Nanobody variants against a Capnocytophaga plasmid stabilisation system protein

The binder, a nanobody, covers a mostly helical face of a plasmid stabilisation system protein from Capnocytophaga. Aromatic and aliphatic side chains lie there among charged ones, beside a short polar loop. All structures and binding outcomes here come from computation, and none is measured.

Target sequence: MIHRQAEIDLEEIVVYYNKIRENLGFEVYEEIYSYIQEIKSRPFSFRKEIEQVRVCFTKRFHFGIYFLIVEELSKIWIIGAINAKEDPNKLLRRLTIINIPQK

Starting binder: QVQLVESGGALVQPGGSLRLSCAASGRTVSDDNMRWYRQAPGKEREWVAYISAVDGGTMYEDSVKGRFTISRDDARNTVYLQMNSLKPEDTAVYYCAAAEPGRSADPKYWGQGTQVTVSS

Backbone model:
Amino acid sequence: MIHRQAEIDLEEIVVYYNKIRENLGFEVYEEIYSYIQEIKSRPFSFRKEIEQVRVCFTKRFHFGIYFLIVEELSKIWIIGAINAKEDPNKLLRRLTIINIPQK
Amino acid sequence: QVQLVESGGALVQPGGSLRLSCAASGRTVSDDNMRWYRQAPGKEREWVAYISAVDGGTMYEDSVKGRFTISRDDARNTVYLQMNSLKPEDTAVYYCAAAEPGRSADPKYWGQGTQVTVSS
């Protein structure tokens, strides 16, 4: 499950990197997608960054994939894909606008 | 033998709409990351729209977002580009392309292109 704000993150990443080099944004997207699959398979293996929000960092392009575990063992909620070198407050701002599901 | 064949390109007035089709053979469109590119005279080819093989997610270049829609019809093995609110700067040859998921991000298969002309 991907929050609308995280979908916007992915769109912006693809557009930005495709301007640097043709199709580079799709390479970034595929890396992020592969790590989302790792998160789905072993969500508790990733550390908490703030409160219940966990992070997985990608190796090649250095994005932090931020997520919550919803209903503990059956669903994850991707809430952001944020470059590790960006404003450290971007995650905190994201949390103020996320409506976290109770289930 | 893999073949992608675009159709639907036409001459249209600004503000008009067109739907491009990309009929595939030799591969199933749902197995590939499918994309539309365009190339205007004297310009480099640019990406326009993308649909993911794995989750059906779509993405658009900024200049077409909100105006263009990529879609896929698995029964007809065809990818579409719905183009609304067309502008003269949309004039280009439009190419359909397919990239295998989990391999190079560069498309392996390309169509021959279809001409879209938007004249003011």

Numbering runs sequentially along each chain and follows no antibody scheme. Each step alters the parent sequence, meaning the best design so far, and is compared with it. CDR1, CDR2 and CDR3 are the binder's recognition loops.

The first step is S52F+D55N+D106N. In CDR2, Ser52 grazes target Tyr29 and Asp55 hydrogen-bonds to it, while CDR3's Asp106 hydrogen-bonds to target Asn23. Is predicted binding stronger or weaker? Weaker. The variant cannot be placed reliably, so contacts offer no explanation. The start remains the parent sequence.

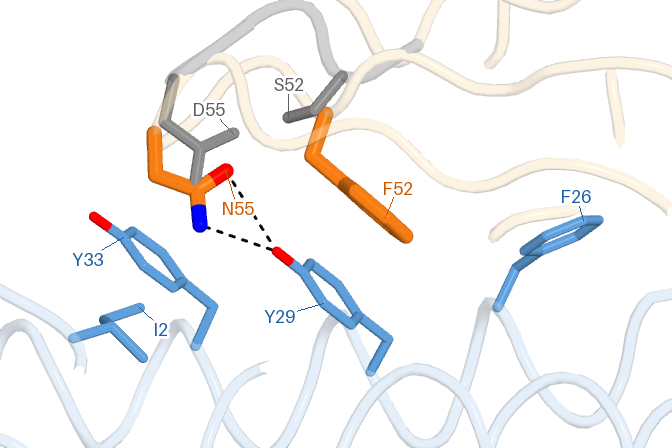
D55N and S52F are shown near target Phe26, Tyr29 and Tyr33, with old side chains gray, new ones orange and target residues blue. Here and below, any dashes link polar atoms that lie close in one sampled model; a bond that most other predictions lack is treated as absent in the text.

Binder Tyr50, in CDR2, rests against target Phe26 and Tyr29, and Ala105, in CDR3, against target Phe26 and Glu27. Is predicted binding gained or reduced with Y50N+A105N? Reduced, sharply. No dependable binding arrangement emerges. Polar amides may be poor replacements for a ring and a methyl group beside the target's aromatics.

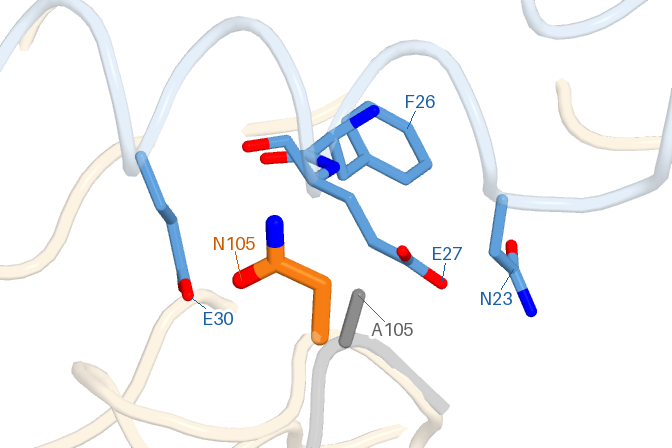
A105N is overlaid on the parent's pose near target Asn23, Phe26, Glu27 and Glu30.

M59L+P101S+A105S alters that alanine along with CDR2's Met59, which touches target Leu10, Val14 and Tyr29, and CDR3's Pro101, which skims target Glu30. Does modelled binding go up, go down or stay flat? Far down. With no trustworthy structure, the loss cannot be traced to any one change.

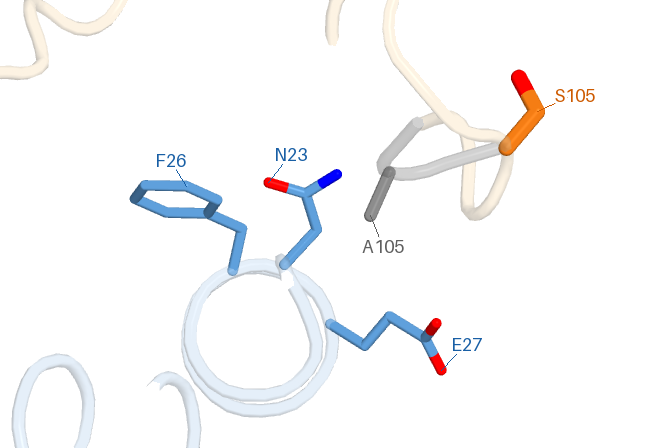
A105S is laid onto the parent's pose beside target Asn23, Phe26 and Glu27.

In CDR1, Asn33 hydrogen-bonds to target Glu30. In CDR2, Ser52 just reaches target Tyr29 and Val54 leans on target Tyr33. What happens to predicted binding with N33Y+S52I+V54G? It improves, and this becomes the parent sequence. The binder's new Tyr33 lies against target Glu30, Ile52 covers target Tyr29 and Tyr33, and Gly54 has no lasting contact. Target Glu30 also gains a salt bridge from binder Arg35, plus a hydrogen bond and packing from binder Tyr50, while binder Trp47 leaves target Val15. A larger nonpolar residue against the two target rings plausibly contributes.

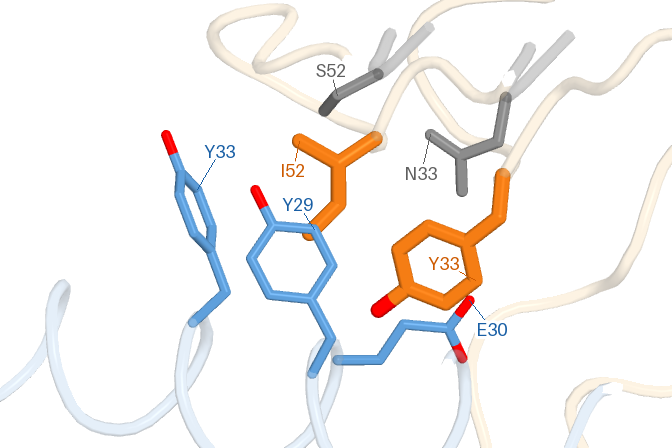
S52I and N33Y appear with target Tyr29, Glu30 and Tyr33.

I52M+S104H replaces the isoleucine on those two rings and CDR3's Ser104, which brushes target Glu27. Which word fits the predicted binding, stronger or weaker? Weaker. Met52 keeps both tyrosines and adds target Glu30, and His104 stays as marginal as the serine. The contacts do not explain the decline.

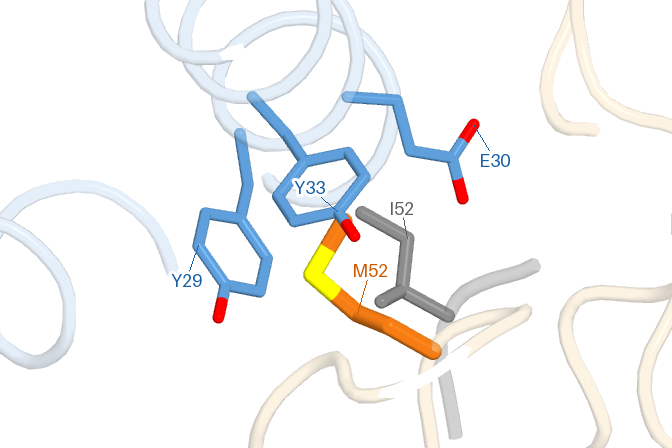
I52M is shown against target Tyr29, Glu30 and Tyr33.

Binder Tyr50 now contacts target Phe26, Tyr29 and Glu30, while binder Asp55 sits against target Tyr33 and forms a salt bridge with target Lys40. Is computed binding gained or reduced with Y50L+D55G? Reduced. Leu50 retains the aromatic contacts but loses Glu30, and Gly55 only grazes Tyr33. The missing hydrogen bond and salt bridge are both possible causes.

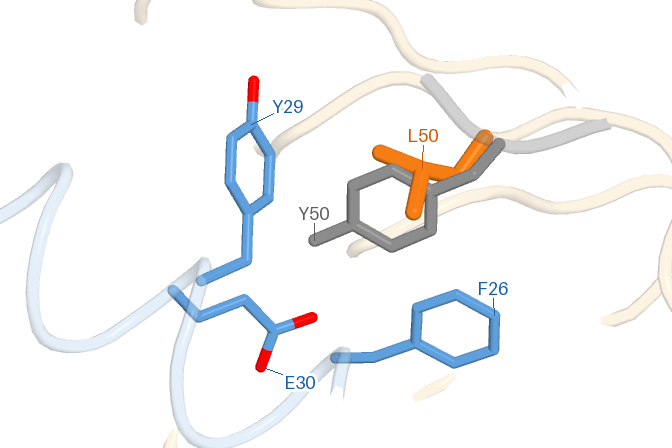
Y50L is shown with target Phe26, Tyr29 and Glu30.

Y33N+G54V+D55E restores two starting residues and lengthens an acid. Beforehand, binder Tyr33 touches target Glu30, Gly54 has no steady partner, and Asp55 meets target Tyr33 and Lys40. Is predicted binding up, down or flat? Up, and all three changes enter the parent sequence. Asn33 regains its hydrogen bond to target Glu30, while Val54 holds no steady contact. Glu55 keeps the aspartate's contacts and adds a hydrogen bond to target Tyr33. Its extra reach may help, though the reversions could too.

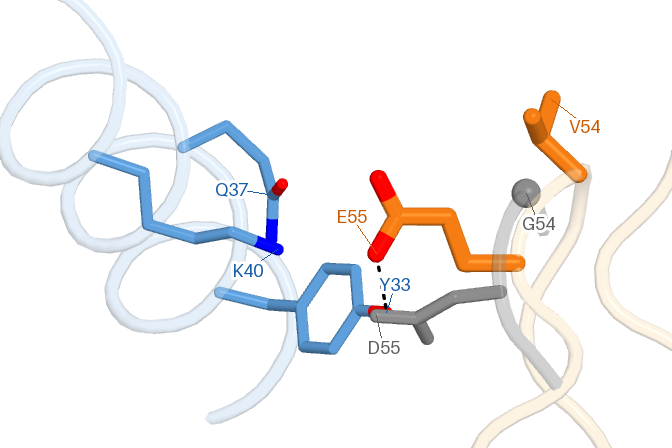
D55E and G54V appear near target Tyr33, Gln37 and Lys40.

Binder Tyr50 still spans target Phe26, Tyr29 and Glu30. Ala105 fits against target Phe26 and Glu27, with a backbone hydrogen bond to the latter, and CDR3's Pro107 skims target Asn23. What happens to modelled binding with Y50R+A105S+P107A? It gets much weaker, with no reliable placement. A flexible, charged arginine and a polar serine may both be ill suited to covering Phe26.

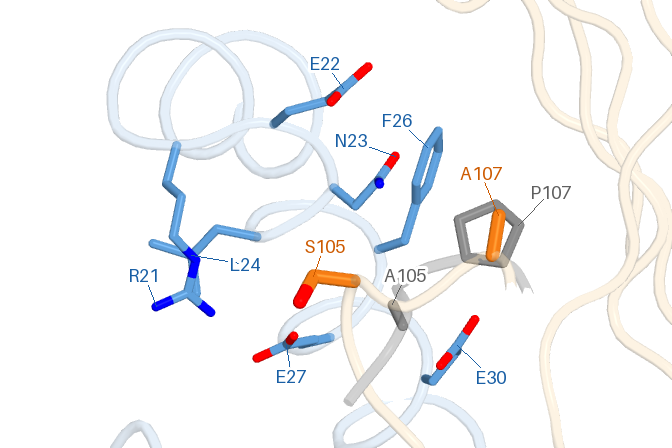
A105S and P107A are overlaid on the parent's pose near target Asn23, Phe26 and Glu27.

E55D+M59L+P101K changes binder Glu55, on target Tyr33 and Lys40, Met59, on target Leu10, Glu11, Val14 and Tyr29, and Pro101, which lacks a steady partner. Is binding expected to be stronger or weaker? Much weaker. Asp55 loses the hydrogen bond to target Tyr33, Leu59 settles on target Val14, Phe26 and Tyr29, and Lys101 brushes target Glu30. Binder Arg35 loses its salt bridge to Glu30, and binder Arg103 its backbone hydrogen bond to target Arg60. The shorter acid or a disturbed CDR3 could be responsible.

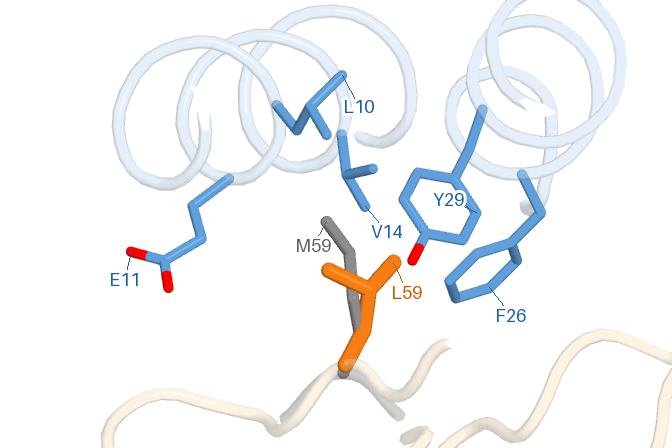
M59L is shown among target Leu10, Glu11, Val14, Phe26 and Tyr29.

Binder Tyr50 and Ile52 both touch target Tyr29 and Glu30, and reach target Phe26 and Tyr33 respectively. Is predicted binding gained or reduced with Y50W+I52Y? Reduced. Trp50 loses Glu30, and Tyr52 keeps only Tyr29. Binder Arg35 gives up its bonds to target Asn23 and Glu30, although contacts form elsewhere, including a salt bridge from binder Asp62 to target Lys19. The larger rings may push the interface out of register.

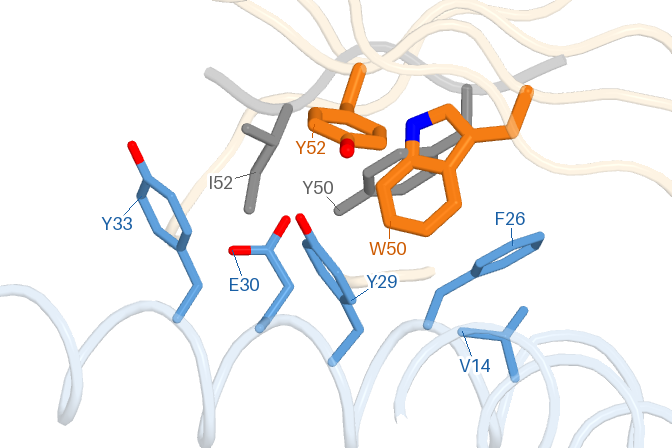
Y50W and I52Y appear with target Phe26, Tyr29, Glu30 and Tyr33.

E55D+G57V shortens the glutamate bonded to target Tyr33 and Lys40 and replaces CDR2's Gly57, which lightly touches target Tyr29. Is computed binding up, down or flat? Down by a wide margin. Asp55 holds Tyr33 but loses the salt bridge, Val57 gains nothing, and binder Tyr50 and Ile52 stop packing against target Glu30. Shorter reach may matter, or valine may strain a backbone shape that glycine permits.

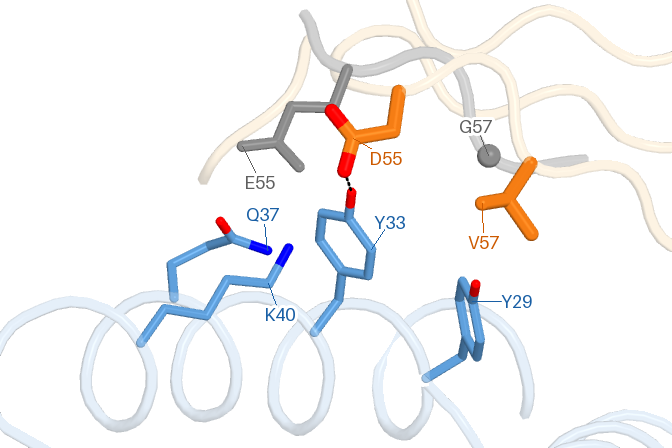
E55D and G57V are shown near target Tyr29, Tyr33, Gln37 and Lys40.

Binder Ile52 lies on target Tyr29, Glu30 and Tyr33, and Met59 on target Leu10, Glu11, Val14 and Tyr29. What happens to predicted binding with I52L+M59L? It improves, and both leucines join the parent sequence. Leu52 covers the two tyrosines and Leu59 meets target Val14, Phe26 and Tyr29, although binder Arg35 loses its salt bridge to target Glu30. The pair probably fits the aromatic patch better. M59L also appears in two much poorer variants, so its value may depend on the accompanying changes.

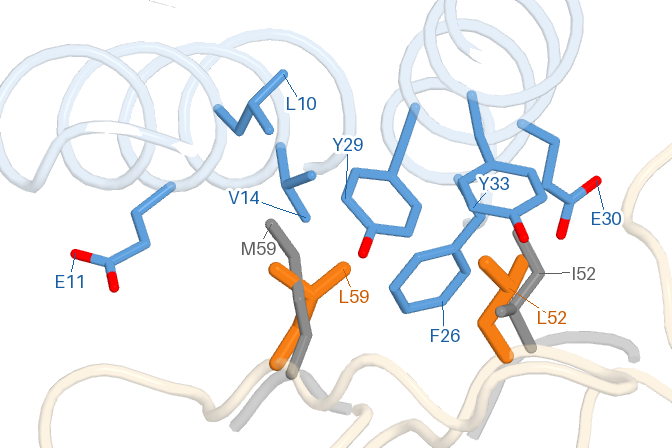
M59L and I52L appear with target Val14, Phe26, Tyr29 and Tyr33.

L52K+S104G+A105V replaces the leucine on the target's tyrosines, the serine grazing target Glu27 and the alanine against target Phe26 and Glu27. Is modelled binding stronger or weaker? Far weaker. Lys52 keeps both tyrosines and adds a salt bridge to target Glu30, but Gly104 has no stable contact and Val105 loses the backbone hydrogen bond to Glu27. Valine may be too bulky here, and partly burying a lysine could cost more than its salt bridge repays.

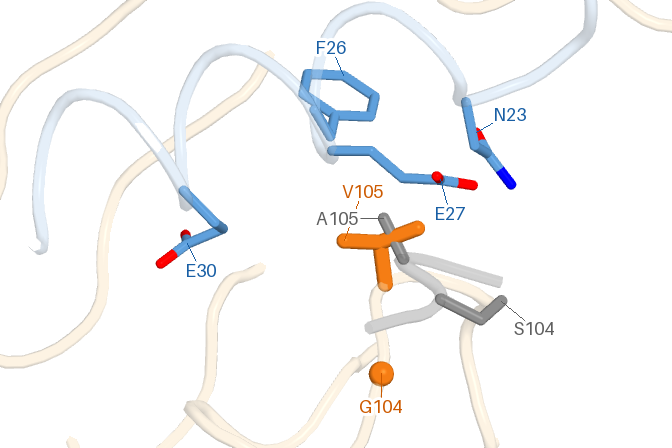
A105V and S104G are shown beside target Asn23, Phe26, Glu27 and Glu30.

Binder Tyr50 covers target Phe26 and Tyr29 and hydrogen-bonds to target Glu30. CDR3's Arg103 lies against target Arg60 with a backbone hydrogen bond, despite their like charges, and Pro107 brushes target Asn23. Is predicted binding gained or reduced with Y50F+R103G+P107V? Greatly reduced. Phe50 touches only Phe26, Gly103 and Val107 make glancing contacts, and binder Arg45 loses its salt bridge to target Glu22. Removing the tyrosine hydroxyl and the arginine's packing may both hurt.

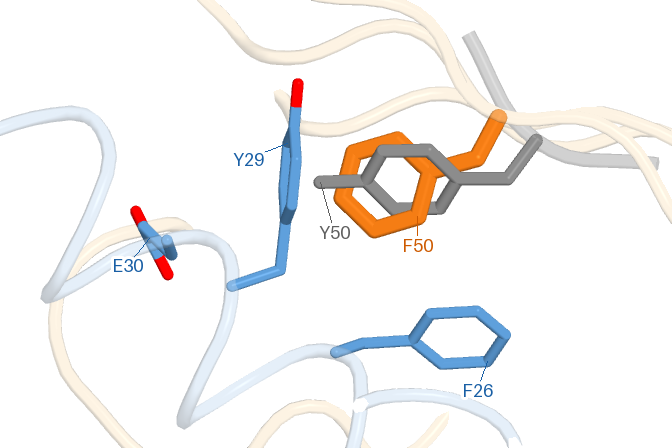
Y50F is shown against target Phe26, Tyr29 and Glu30.

N33R+E55V+S104K changes binder Asn33, hydrogen-bonded to target Glu30, Glu55, now simply resting on target Tyr33, and Ser104, at the edge of target Glu27. Does expected binding go up, go down or stay flat? Steeply down. Arg33 forms a salt bridge with Glu30, and Val55 and Lys104 keep their predecessors' contacts, but binder Leu59 and Ala105 both leave target Phe26. Uncovering that ring may outweigh the new charge pair.

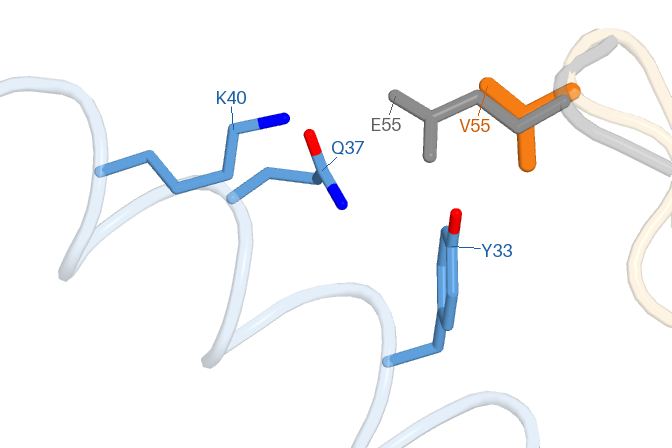
E55V appears near target Tyr33, Gln37 and Lys40.

Binder Ser104 hardly reaches target Glu27, whereas its neighbour Ala105 nestles against target Phe26 and Glu27. What happens to computed binding with S104Y+A105N? It gets much weaker, and no convincing complex forms. Two larger side chains may crowd CDR3 away from the helix.

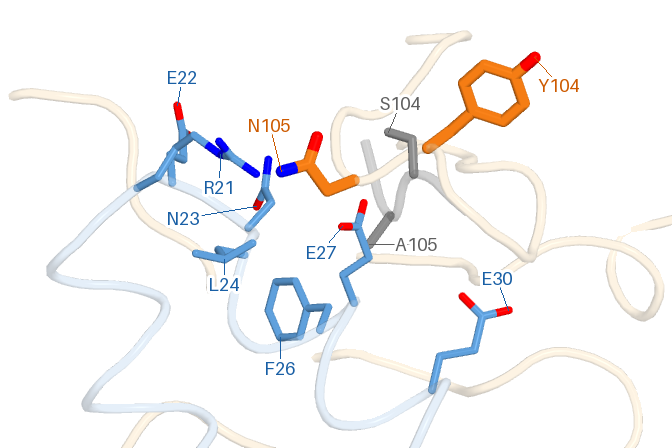
A105N and S104Y are laid onto the parent's pose near target Asn23, Phe26 and Glu27.

Y50I+L59N+A105Y replaces three binder residues that all touch target Phe26 and between them reach target Val14, Glu27, Tyr29 and Glu30. Is predicted binding stronger or weaker? Much weaker. The binder's position becomes uncertain, perhaps because the close nonpolar fit around Phe26 is disrupted from several sides.

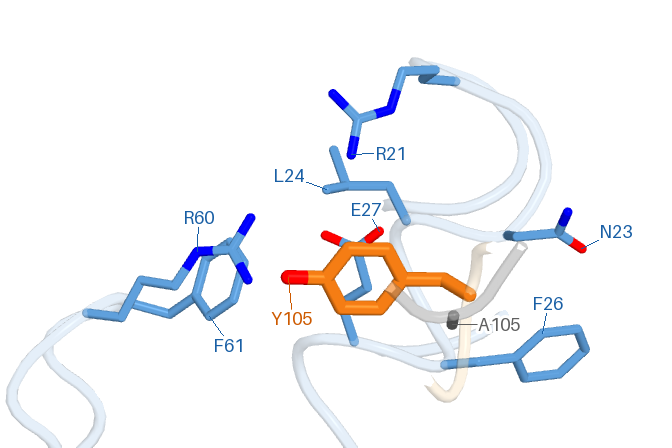
A105Y is overlaid on the parent's pose near target Phe26, Glu27, Arg60 and Phe61.

CDR1's Arg35 hydrogen-bonds to target Asn23 and lies on target Phe26, while binder Glu55 touches target Tyr33 and Ser104 skims target Glu27. Is modelled binding gained or reduced with R35Y+E55Q+S104D? Heavily reduced, with no reliable structure to inspect. Losing the arginine's contacts and bringing an acid near Glu27 are both plausible causes.

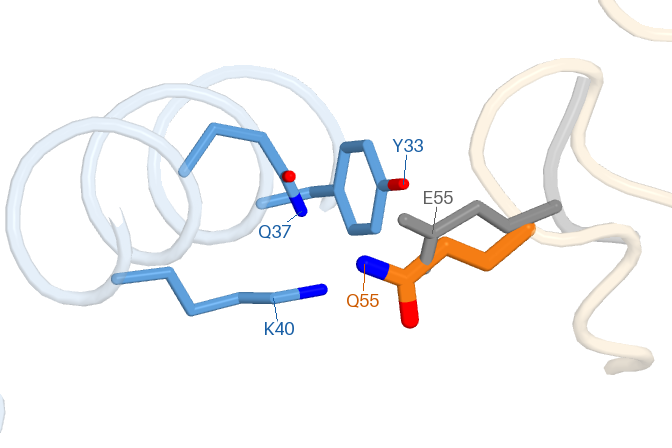
E55Q is laid onto the parent's pose beside target Tyr33, Gln37 and Lys40.

E55D+R103K+A105S swaps in similar residues for binder Glu55 on target Tyr33, Arg103 on target Arg60, and Ala105 on target Phe26 and Glu27. Is predicted binding up, down or flat? Far down. Asp55 gains a hydrogen bond to Tyr33 and a salt bridge to target Lys40, yet Lys103 has no lasting contact and Ser105 loses the backbone hydrogen bond to Glu27. The CDR3 losses probably outweigh those gains.

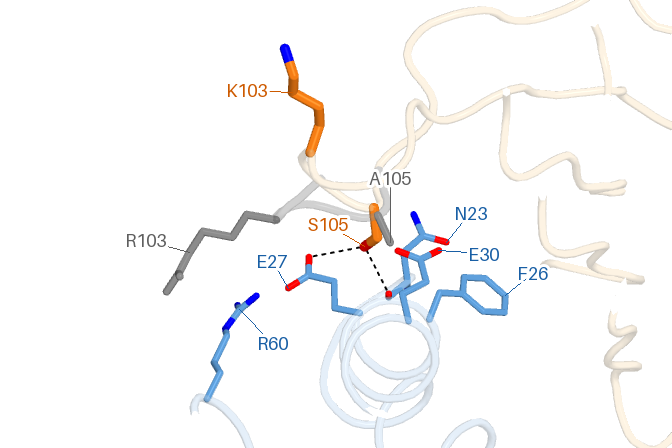
A105S and R103K are shown with target Phe26, Glu27 and Arg60.

The best design overall comes from the I52L+M59L step. It differs from the start by S52L+D55E+M59L and is predicted to bind far better, with a confidently modelled interface.

Final binder: QVQLVESGGALVQPGGSLRLSCAASGRTVSDDNMRWYRQAPGKEREWVAYILAVEGGTLYEDSVKGRFTISRDDARNTVYLQMNSLKPEDTAVYYCAAAEPGRSADPKYWGQGTQVTVSS

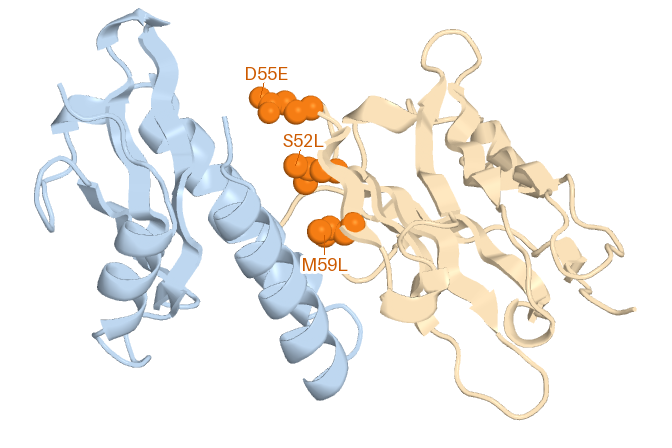
The whole final complex shows the target in pale blue and the binder in pale orange, with side chains that differ from the start as orange spheres.

What does this target want from a binder? The predictions favor close nonpolar cover over target Val14, Phe26, Tyr29 and Tyr33, supplied by binder Trp47, Tyr50, Leu52 and Leu59. Tyr50 also offers a hydroxyl to target Glu30, and the small Ala105 fits beside target Phe26 while keeping a backbone hydrogen bond to target Glu27. Every variant replacing either of these two fares worse, though always alongside other changes.

Around that core, the predictions favor binder Glu55 against target Tyr33, Asn33 bonded to target Glu30, and Arg103 against target Arg60. The best design also keeps hydrogen bonds from binder Arg35, Tyr37 and Asp106 to target Asn23, and salt bridges from framework Arg45 and Lys65 to target Glu22 and Glu11 respectively. The predictions discourage combinations that enlarge binder position 105, put an aromatic ring at 52, shorten the acid at 55, or gain a salt bridge at the expense of packing around target Phe26.